# Side-chain replacements in a minibinder against UPF0102 protein ER308_05015

The target was UPF0102 protein ER308_05015 from Actinomycetota.

Target sequence (possibly one domain of the protein): MTQRRARLGRIGERMATRHLQDAGLEVLDRNWRCPDDEVRGEIDLVARDGETLVVCEVKTRRRGDDGEPLVAVDARKARRLRRLAAAWLAQDDRSWPGVRIDAIAVSWPASGGSARVVHVRGVA

Starting binder sequence: PTLPEKLLAQFEEQMKKVLKKLEGDPEAAKEIKDVLDEYALPLVNILLPKSEVEPIATPEVVVAGYVITFTLKDGKIKSEVRKAPR

The two are predicted to dock like this:
Amino acid sequence: MTQRRARLGRIGERMATRHLQDAGLEVLDRNWRCPDDEVRGEIDLVARDGETLVVCEVKTRRRGDDGEPLVAVDARKARRLRRLAAAWLAQDDRSWPGVRIDAIAVSWPASGGSARVVHVRGVA
Amino acid sequence: PTLPEKLLAQFEEQMKKVLKKLEGDPEAAKEIKDVLDEYALPLVNILLPKSEVEPIATPEVVVAGYVITFTLKDGKIKSEVRKAPR
């Protein structure tokens, strides 16, 4: 479809990963899909924040794009992410007293300058 | 007014307090204002009580080298601003 859009998505996920690591989180999985598609969809980033499992949605936006705020996670998406998180937990043998959903928005300004990273912890 | 209208007004009041605390960093303040203006409605929606069984949300916005925390306590939005760790 568009090679530039795919490249921006890969760069955005790398920037989100680096952002999480700089904030002290450990990235455990990327682009994780539930085996056998028991729950459809994927988790962009799975991370550990101390004893809390963090399911992180990453969105990228180019300059001038119209649309919803990048960090919006509606109830349907939140429900799917929670089901995906439960599936991830079923495959893992560690104890997780907490689970949190985060959103990371990466955007590039029209000027072609540095990307803006906005991280909203606890969106759902 | 409805609860969402009350919370939006309180969010706007907290945004002014956040920006005042950032007067010493006008570049960050400008960027943070832009972000908070765009995200006001999503953040208020996150803060709205959903049910008795869901945890109370405490969203934190990390941008421009700062962390802005929003909480809902006793029907009132509170905010805190701190520098992001590096």

All structures and binding outcomes here were predicted from modelled interfaces, and none was measured.

## The contacts around target Arg116 and Arg121

The first mutant combined binder Ile56 to Glu with Val63 to Ile, and scored far below the starting design, which remained the parent sequence. Ile56 sat in a loop without a consistent target contact, while Val63, on strand 1, rested against target Val118. The mutant could not be placed reliably on the target, and neither replacement could be singled out.

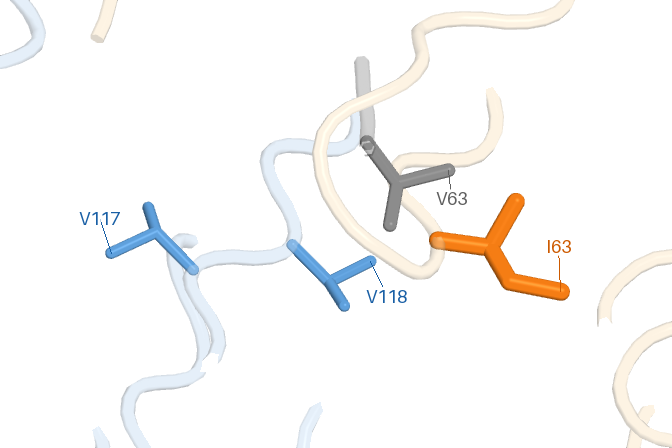
Binder Val63 to Ile beside target Val117 and Val118, with the old side chain gray, the new one orange and target residues blue. Each close-up shows one of several predicted models, with close polar atoms joined by dashes; the discussion ignores those that don't recur across predictions.

Changing binder Glu60 to Thr was predicted to weaken binding greatly. From strand 1, Glu60 had formed a backbone hydrogen bond with target Arg121, lain against it and paired with its charge. No dependable pose emerged with threonine, perhaps because a short, neutral side chain could replace neither the packing nor the salt bridge.

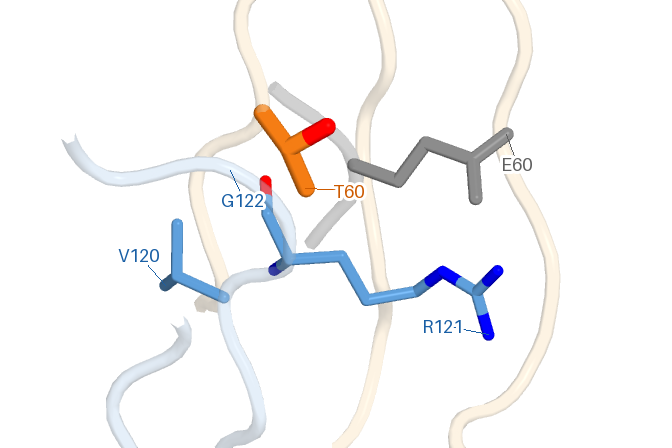
Binder Glu60 to Thr near target Val120, Arg121 and Gly122.

With binder Glu31 to Lys, predicted affinity was much lower. Glu31, on helix 2, had leaned on target Arg116 and formed a salt bridge with it. The mutant's placement was uncertain, plausibly because lysine turned that attraction into repulsion.

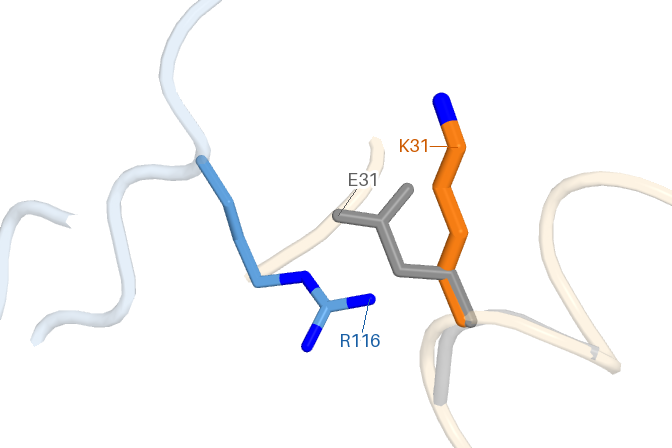
Binder Glu31 to Lys beside target Arg116.

Binder Glu60 to Asp was predicted to be severely damaging. Aspartate kept the negative charge but was a methylene shorter, and the model found no convincing pose. Charge alone apparently did not suffice, and reach toward target Arg121 probably mattered too.

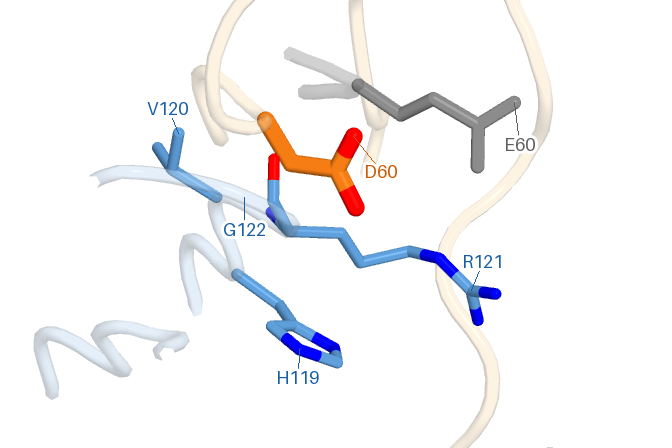
Binder Glu60 to Asp alongside target His119 through Gly122.

Predicted affinity decreased for binder Val35 to Gln. This helix 2 valine had nestled against target Arg116 and Val118. In a different pose, glutamine touched and hydrogen-bonded to Arg116 but left Val118, suggesting that a polar bond was a poor trade for nonpolar packing.

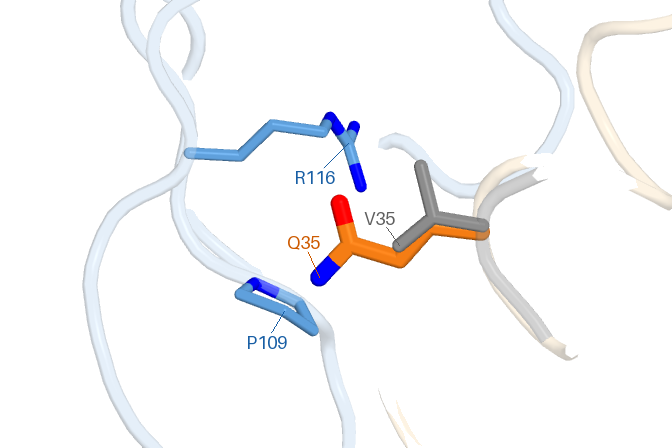
Binder Val35 to Gln with target Pro109 and Arg116.

## Helix 2 and the target loops

A mutant pairing binder Tyr39 to Lys with Pro42 to Met scored far below the parent sequence. Tyr39 had covered target Pro69, Val71 and Val118, and Pro42 had also met Pro69. A charge on that nonpolar patch may explain why no reliable pose remained, although the bulkier methionine could have contributed.

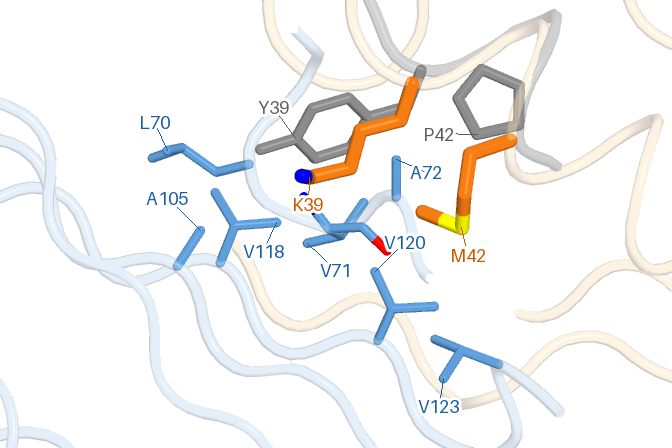
Binder Tyr39 to Lys and Pro42 to Met near target Leu70, Val71 and Val118.

Binder Asp34 to Asn together with Ile46 to Phe was predicted to be tolerated, leaving the parent sequence in place. Asparagine gave up the salt bridge to target Arg116, while phenylalanine extended the contact with target Val123 to Leu70 and Val120. As the pose shifted, binder Glu38 paired with Arg116 and new backbone hydrogen bonds formed, but binder Glu31, Val35 and Tyr39 each lost some packing. Gains and losses may have cancelled.

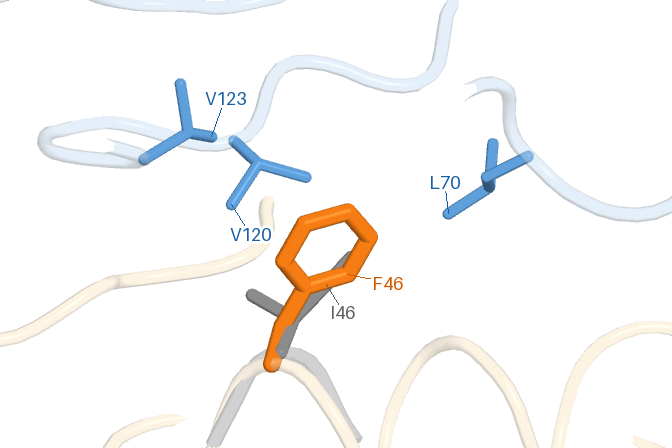
Binder Ile46 to Phe with target Leu70, Val120 and Val123.

The replacement of binder Glu38 to Ile was predicted to weaken binding. A salt bridge with target Arg61 gave way to glancing contacts with target Gly67, Pro69 and Arg116. The cost could have come from the missing charge, from a branched hydrophobic group in a polar spot, or both.

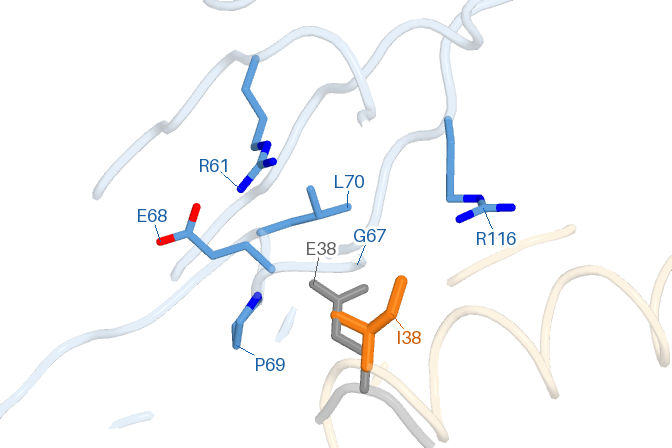
Binder Glu38 to Ile near target Arg61, Pro69 and Arg116.

## Strand 1 and the far end of helix 2

Combining binder Glu52 to Lys with Pro59 to Val increased predicted affinity greatly, and this mutant became the parent sequence. Position 52, on helix 2, had no lasting target contact either way, and position 59, on strand 1, only grazed target Val120, Arg121 and Gly122 before and after. Elsewhere, binder Lys50 gained a hydrogen bond to the Gly122 backbone. Valine generally suits a strand better than proline and may have steadied this one, but neither replacement was tested alone.

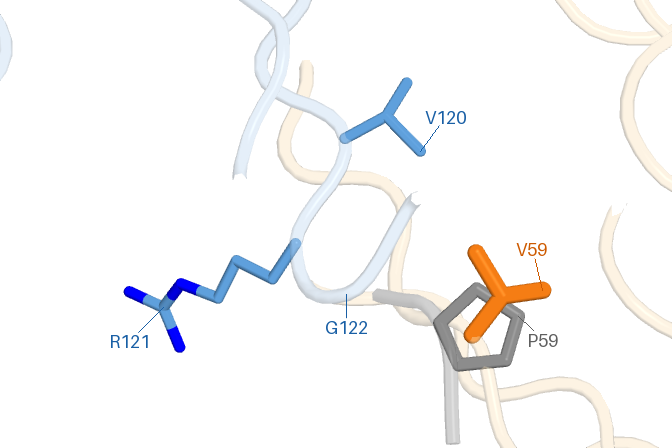
Binder Pro59 to Val beside target Val120, Arg121 and Gly122.

Binder Val35 to Ile plus Ile46 to Trp was predicted to be highly damaging. Val35 had fitted against target Arg116 and Val118, and Ile46 against target Val123. Both replacements added bulk, so crowding at either site could explain the lack of a credible pose.

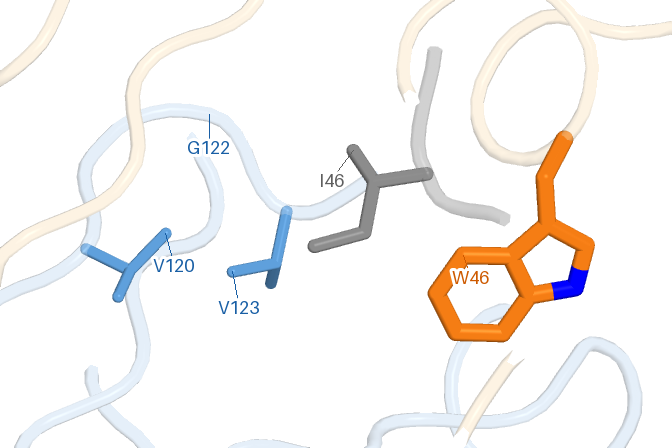
Binder Ile46 to Trp near target Val120, Gly122 and Val123.

Tried alone, binder Val63 to Ile scored far below the parent sequence. Valine had lightly brushed target Val117 and Val118, whereas isoleucine held no consistent contact and the binder sat differently. Such light contacts did not readily explain so large a loss, though a bigger β-branched side chain may have fitted awkwardly.

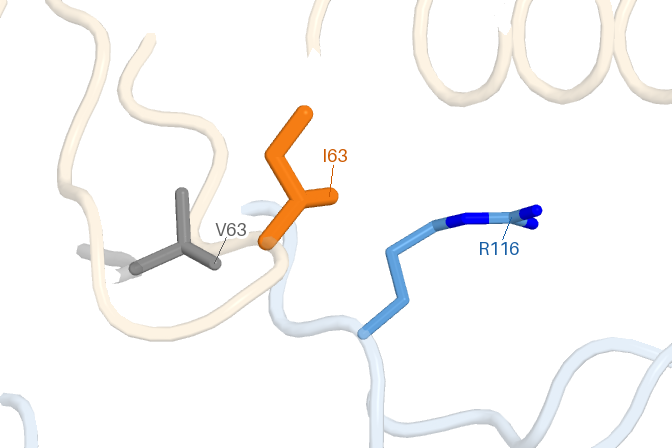
Binder Val63 to Ile with target Arg116.

Binder Pro49 to Asn was predicted to be advantageous and was carried into the parent sequence. Neither residue at this helix 2 position engaged the target, so direct contacts did not explain the gain. Removing proline may have relaxed the helix, and binder Arg82 no longer sat near the like charge of target Arg121.

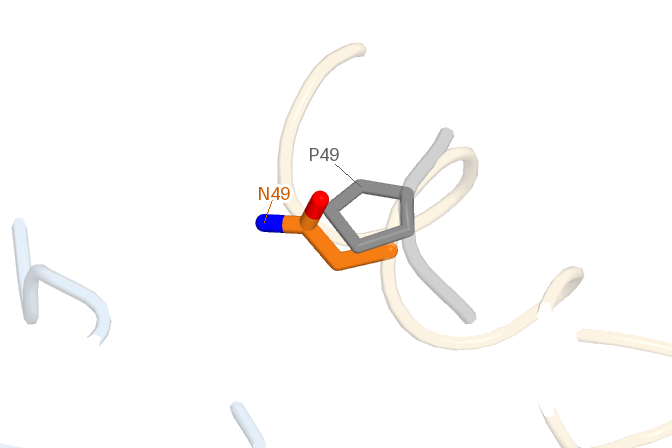
Binder Pro49 to Asn, with no target residue near enough to draw.

## Around target Pro69 and Arg121

With binder Glu38 to Ala and Tyr39 to Ile, predicted affinity was essentially unchanged, and the pair was not kept. Alanine traded the target Arg61 salt bridge for contact with target Glu68, while isoleucine held target Pro69 and Val71 but lost Val118. Binder Val62 gained contact with target His19, as binder Asp34, Pro42 and Val63 lost interactions. Keeping position 39 hydrophobic may have preserved enough of the patch.

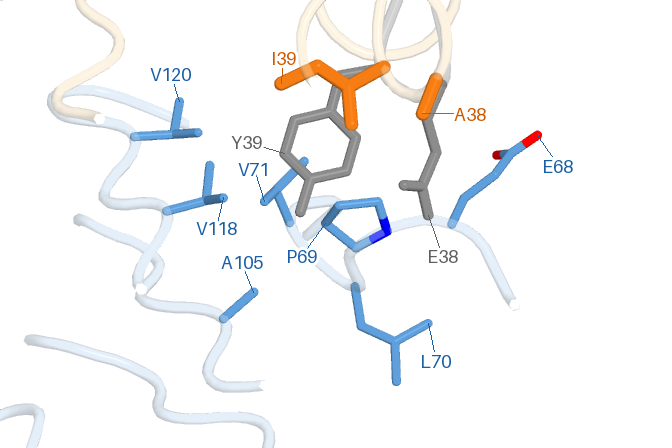
Binder Glu38 to Ala and Tyr39 to Ile near target Glu68, Pro69, Val71 and Val118.

Predicted affinity was lower for binder Lys50 to Arg combined with Glu60 to Arg. Arg50 preserved the hydrogen bond to target Gly122. Arg60 retained the backbone bond and packing with target Arg121, but like charges now faced each other in place of a salt bridge, making it the likelier cause.

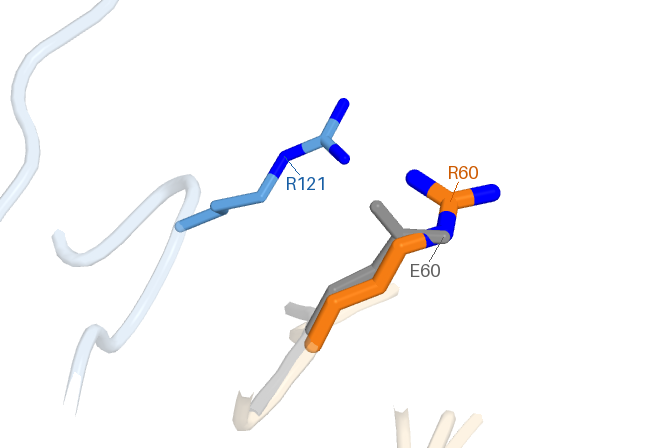
Binder Glu60 to Arg beside target Arg121.

The mutant with binder Val62 to Gln and Val63 to Met scored about level with the parent sequence, which stayed. Gln62 kept the backbone bond to target His119, packed against target His19 instead of His119, and hydrogen-bonded to target Arg121. Met63 still met target Val118, perhaps flexing where isoleucine could not. Against that, binder Glu31 let go of target Arg116, and binder Arg82 again approached Arg121.

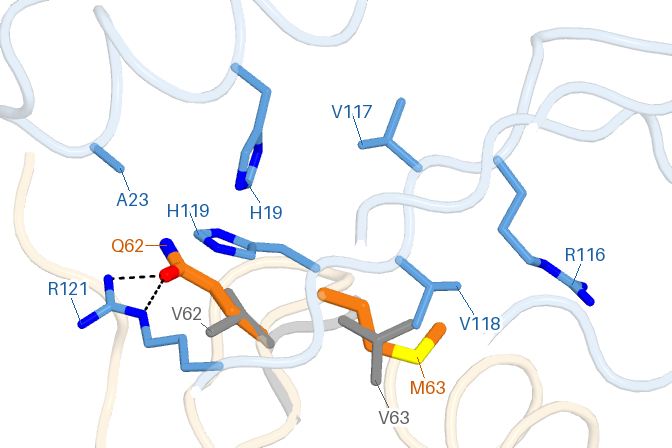
Binder Val62 to Gln and Val63 to Met with target His19, Val118, His119 and Arg121.

Binder Pro4 to Thr with Val59 to Thr was predicted to be tolerated but was not adopted. Position 4, on helix 1, stayed out of the interface. Thr59, β-branched like valine, added a hydrogen bond to the backbone of target Arg121, possibly offset by binder Val63 losing its packing against target Val118.

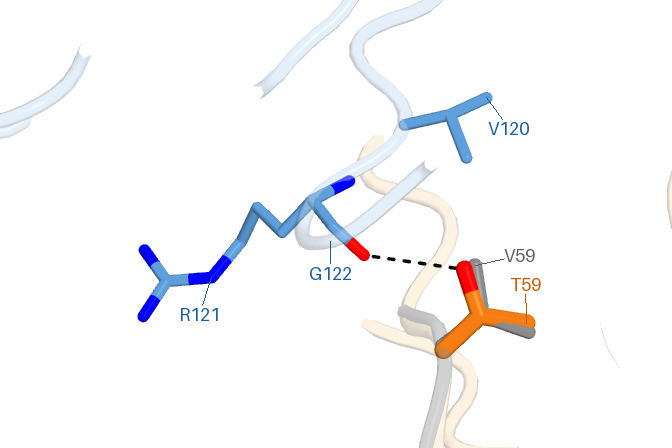
Binder Val59 to Thr near target Val120, Arg121 and Gly122.

## The binder loop and the Arg116 site

On its own, binder Ile56 to Glu left predicted affinity about the same and was set aside. Neither loop residue made a persistent target contact. This pointed to Val63 to Ile as the problem in the first mutant, although the parent sequence had since changed.

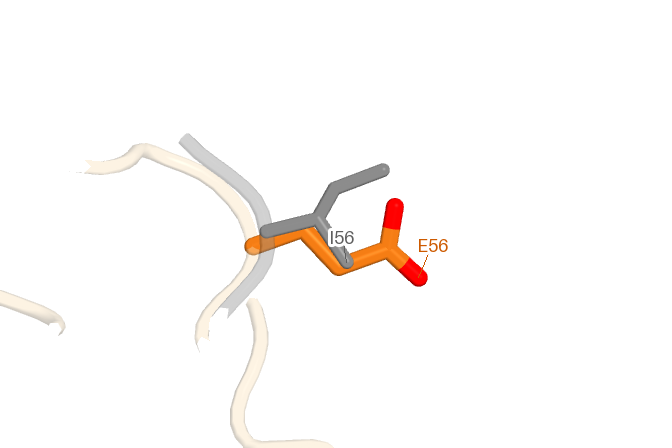
Binder Ile56 to Glu, with no target residue within drawing range.

Binder Glu31 to Ile scored on a par with the parent sequence and was not retained. Isoleucine still lay against target Arg116 without the salt bridge, while binder Val35 lost contact with that arginine. The earlier lysine result therefore probably reflected the added positive charge more than the missing acid.

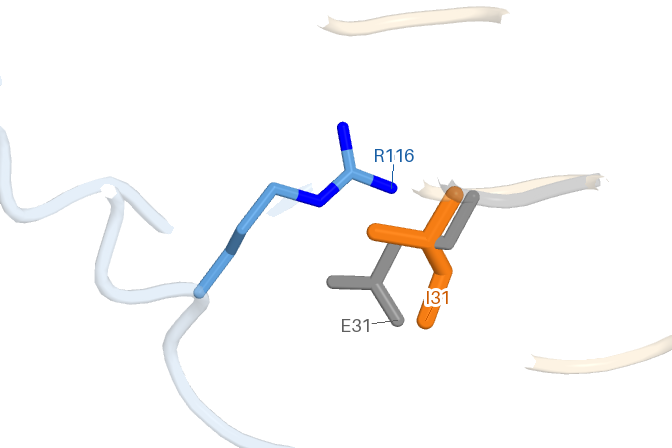
Binder Glu31 to Ile beside target Arg116.

## The interface as a whole

The best design carried Pro49 to Asn, Glu52 to Lys and Pro59 to Val, and its predicted affinity was much higher than at the start, with a confidently modelled interface.

Final binder sequence: PTLPEKLLAQFEEQMKKVLKKLEGDPEAAKEIKDVLDEYALPLVNILLNKSKVEPIATVEVVVAGYVITFTLKDGKIKSEVRKAPR

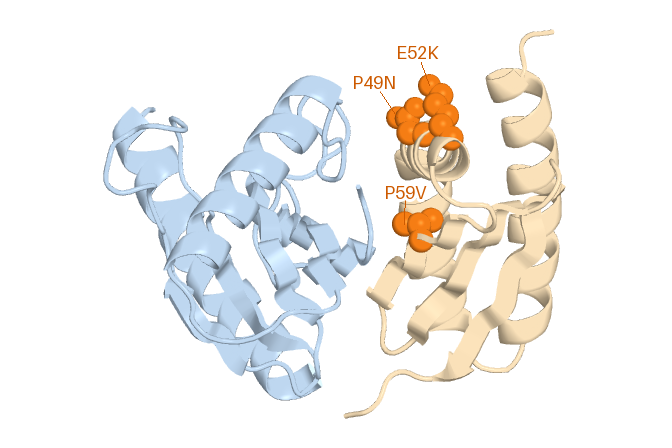
The final complex, with the target pale blue, the binder pale orange and side chains that differ from the start as orange spheres.

On helix 2, the predictions favored nonpolar packing from binder Val35, Tyr39, Pro42 and Ile46 across target Pro69, Val71, Val118 and Val123, with binder Lys50 donating a hydrogen bond to target Gly122. Binder Glu31, Asp34 and Glu38 complemented target Arg116 and Arg61, although each acid was dispensable in some mutant.

On strand 1, they favored a long acidic side chain at binder position 60 facing target Arg121, backbone pairing from positions 60 and 62 to target Arg121 and His119, and valine or possibly methionine at 63. The predicted gains came in mutants that removed prolines at binder positions 49 and 59 while keeping these interface residues.

The clearest things to avoid in the binder were positive charge at 31 or 60, a shorter side chain at 60, glutamine at 35, and isoleucine at 38 or 63. Lysine at 39 and added bulk at 35, 42 or 46 also deserved caution, but were disfavored only in paired replacements, and phenylalanine at 46 was tolerated.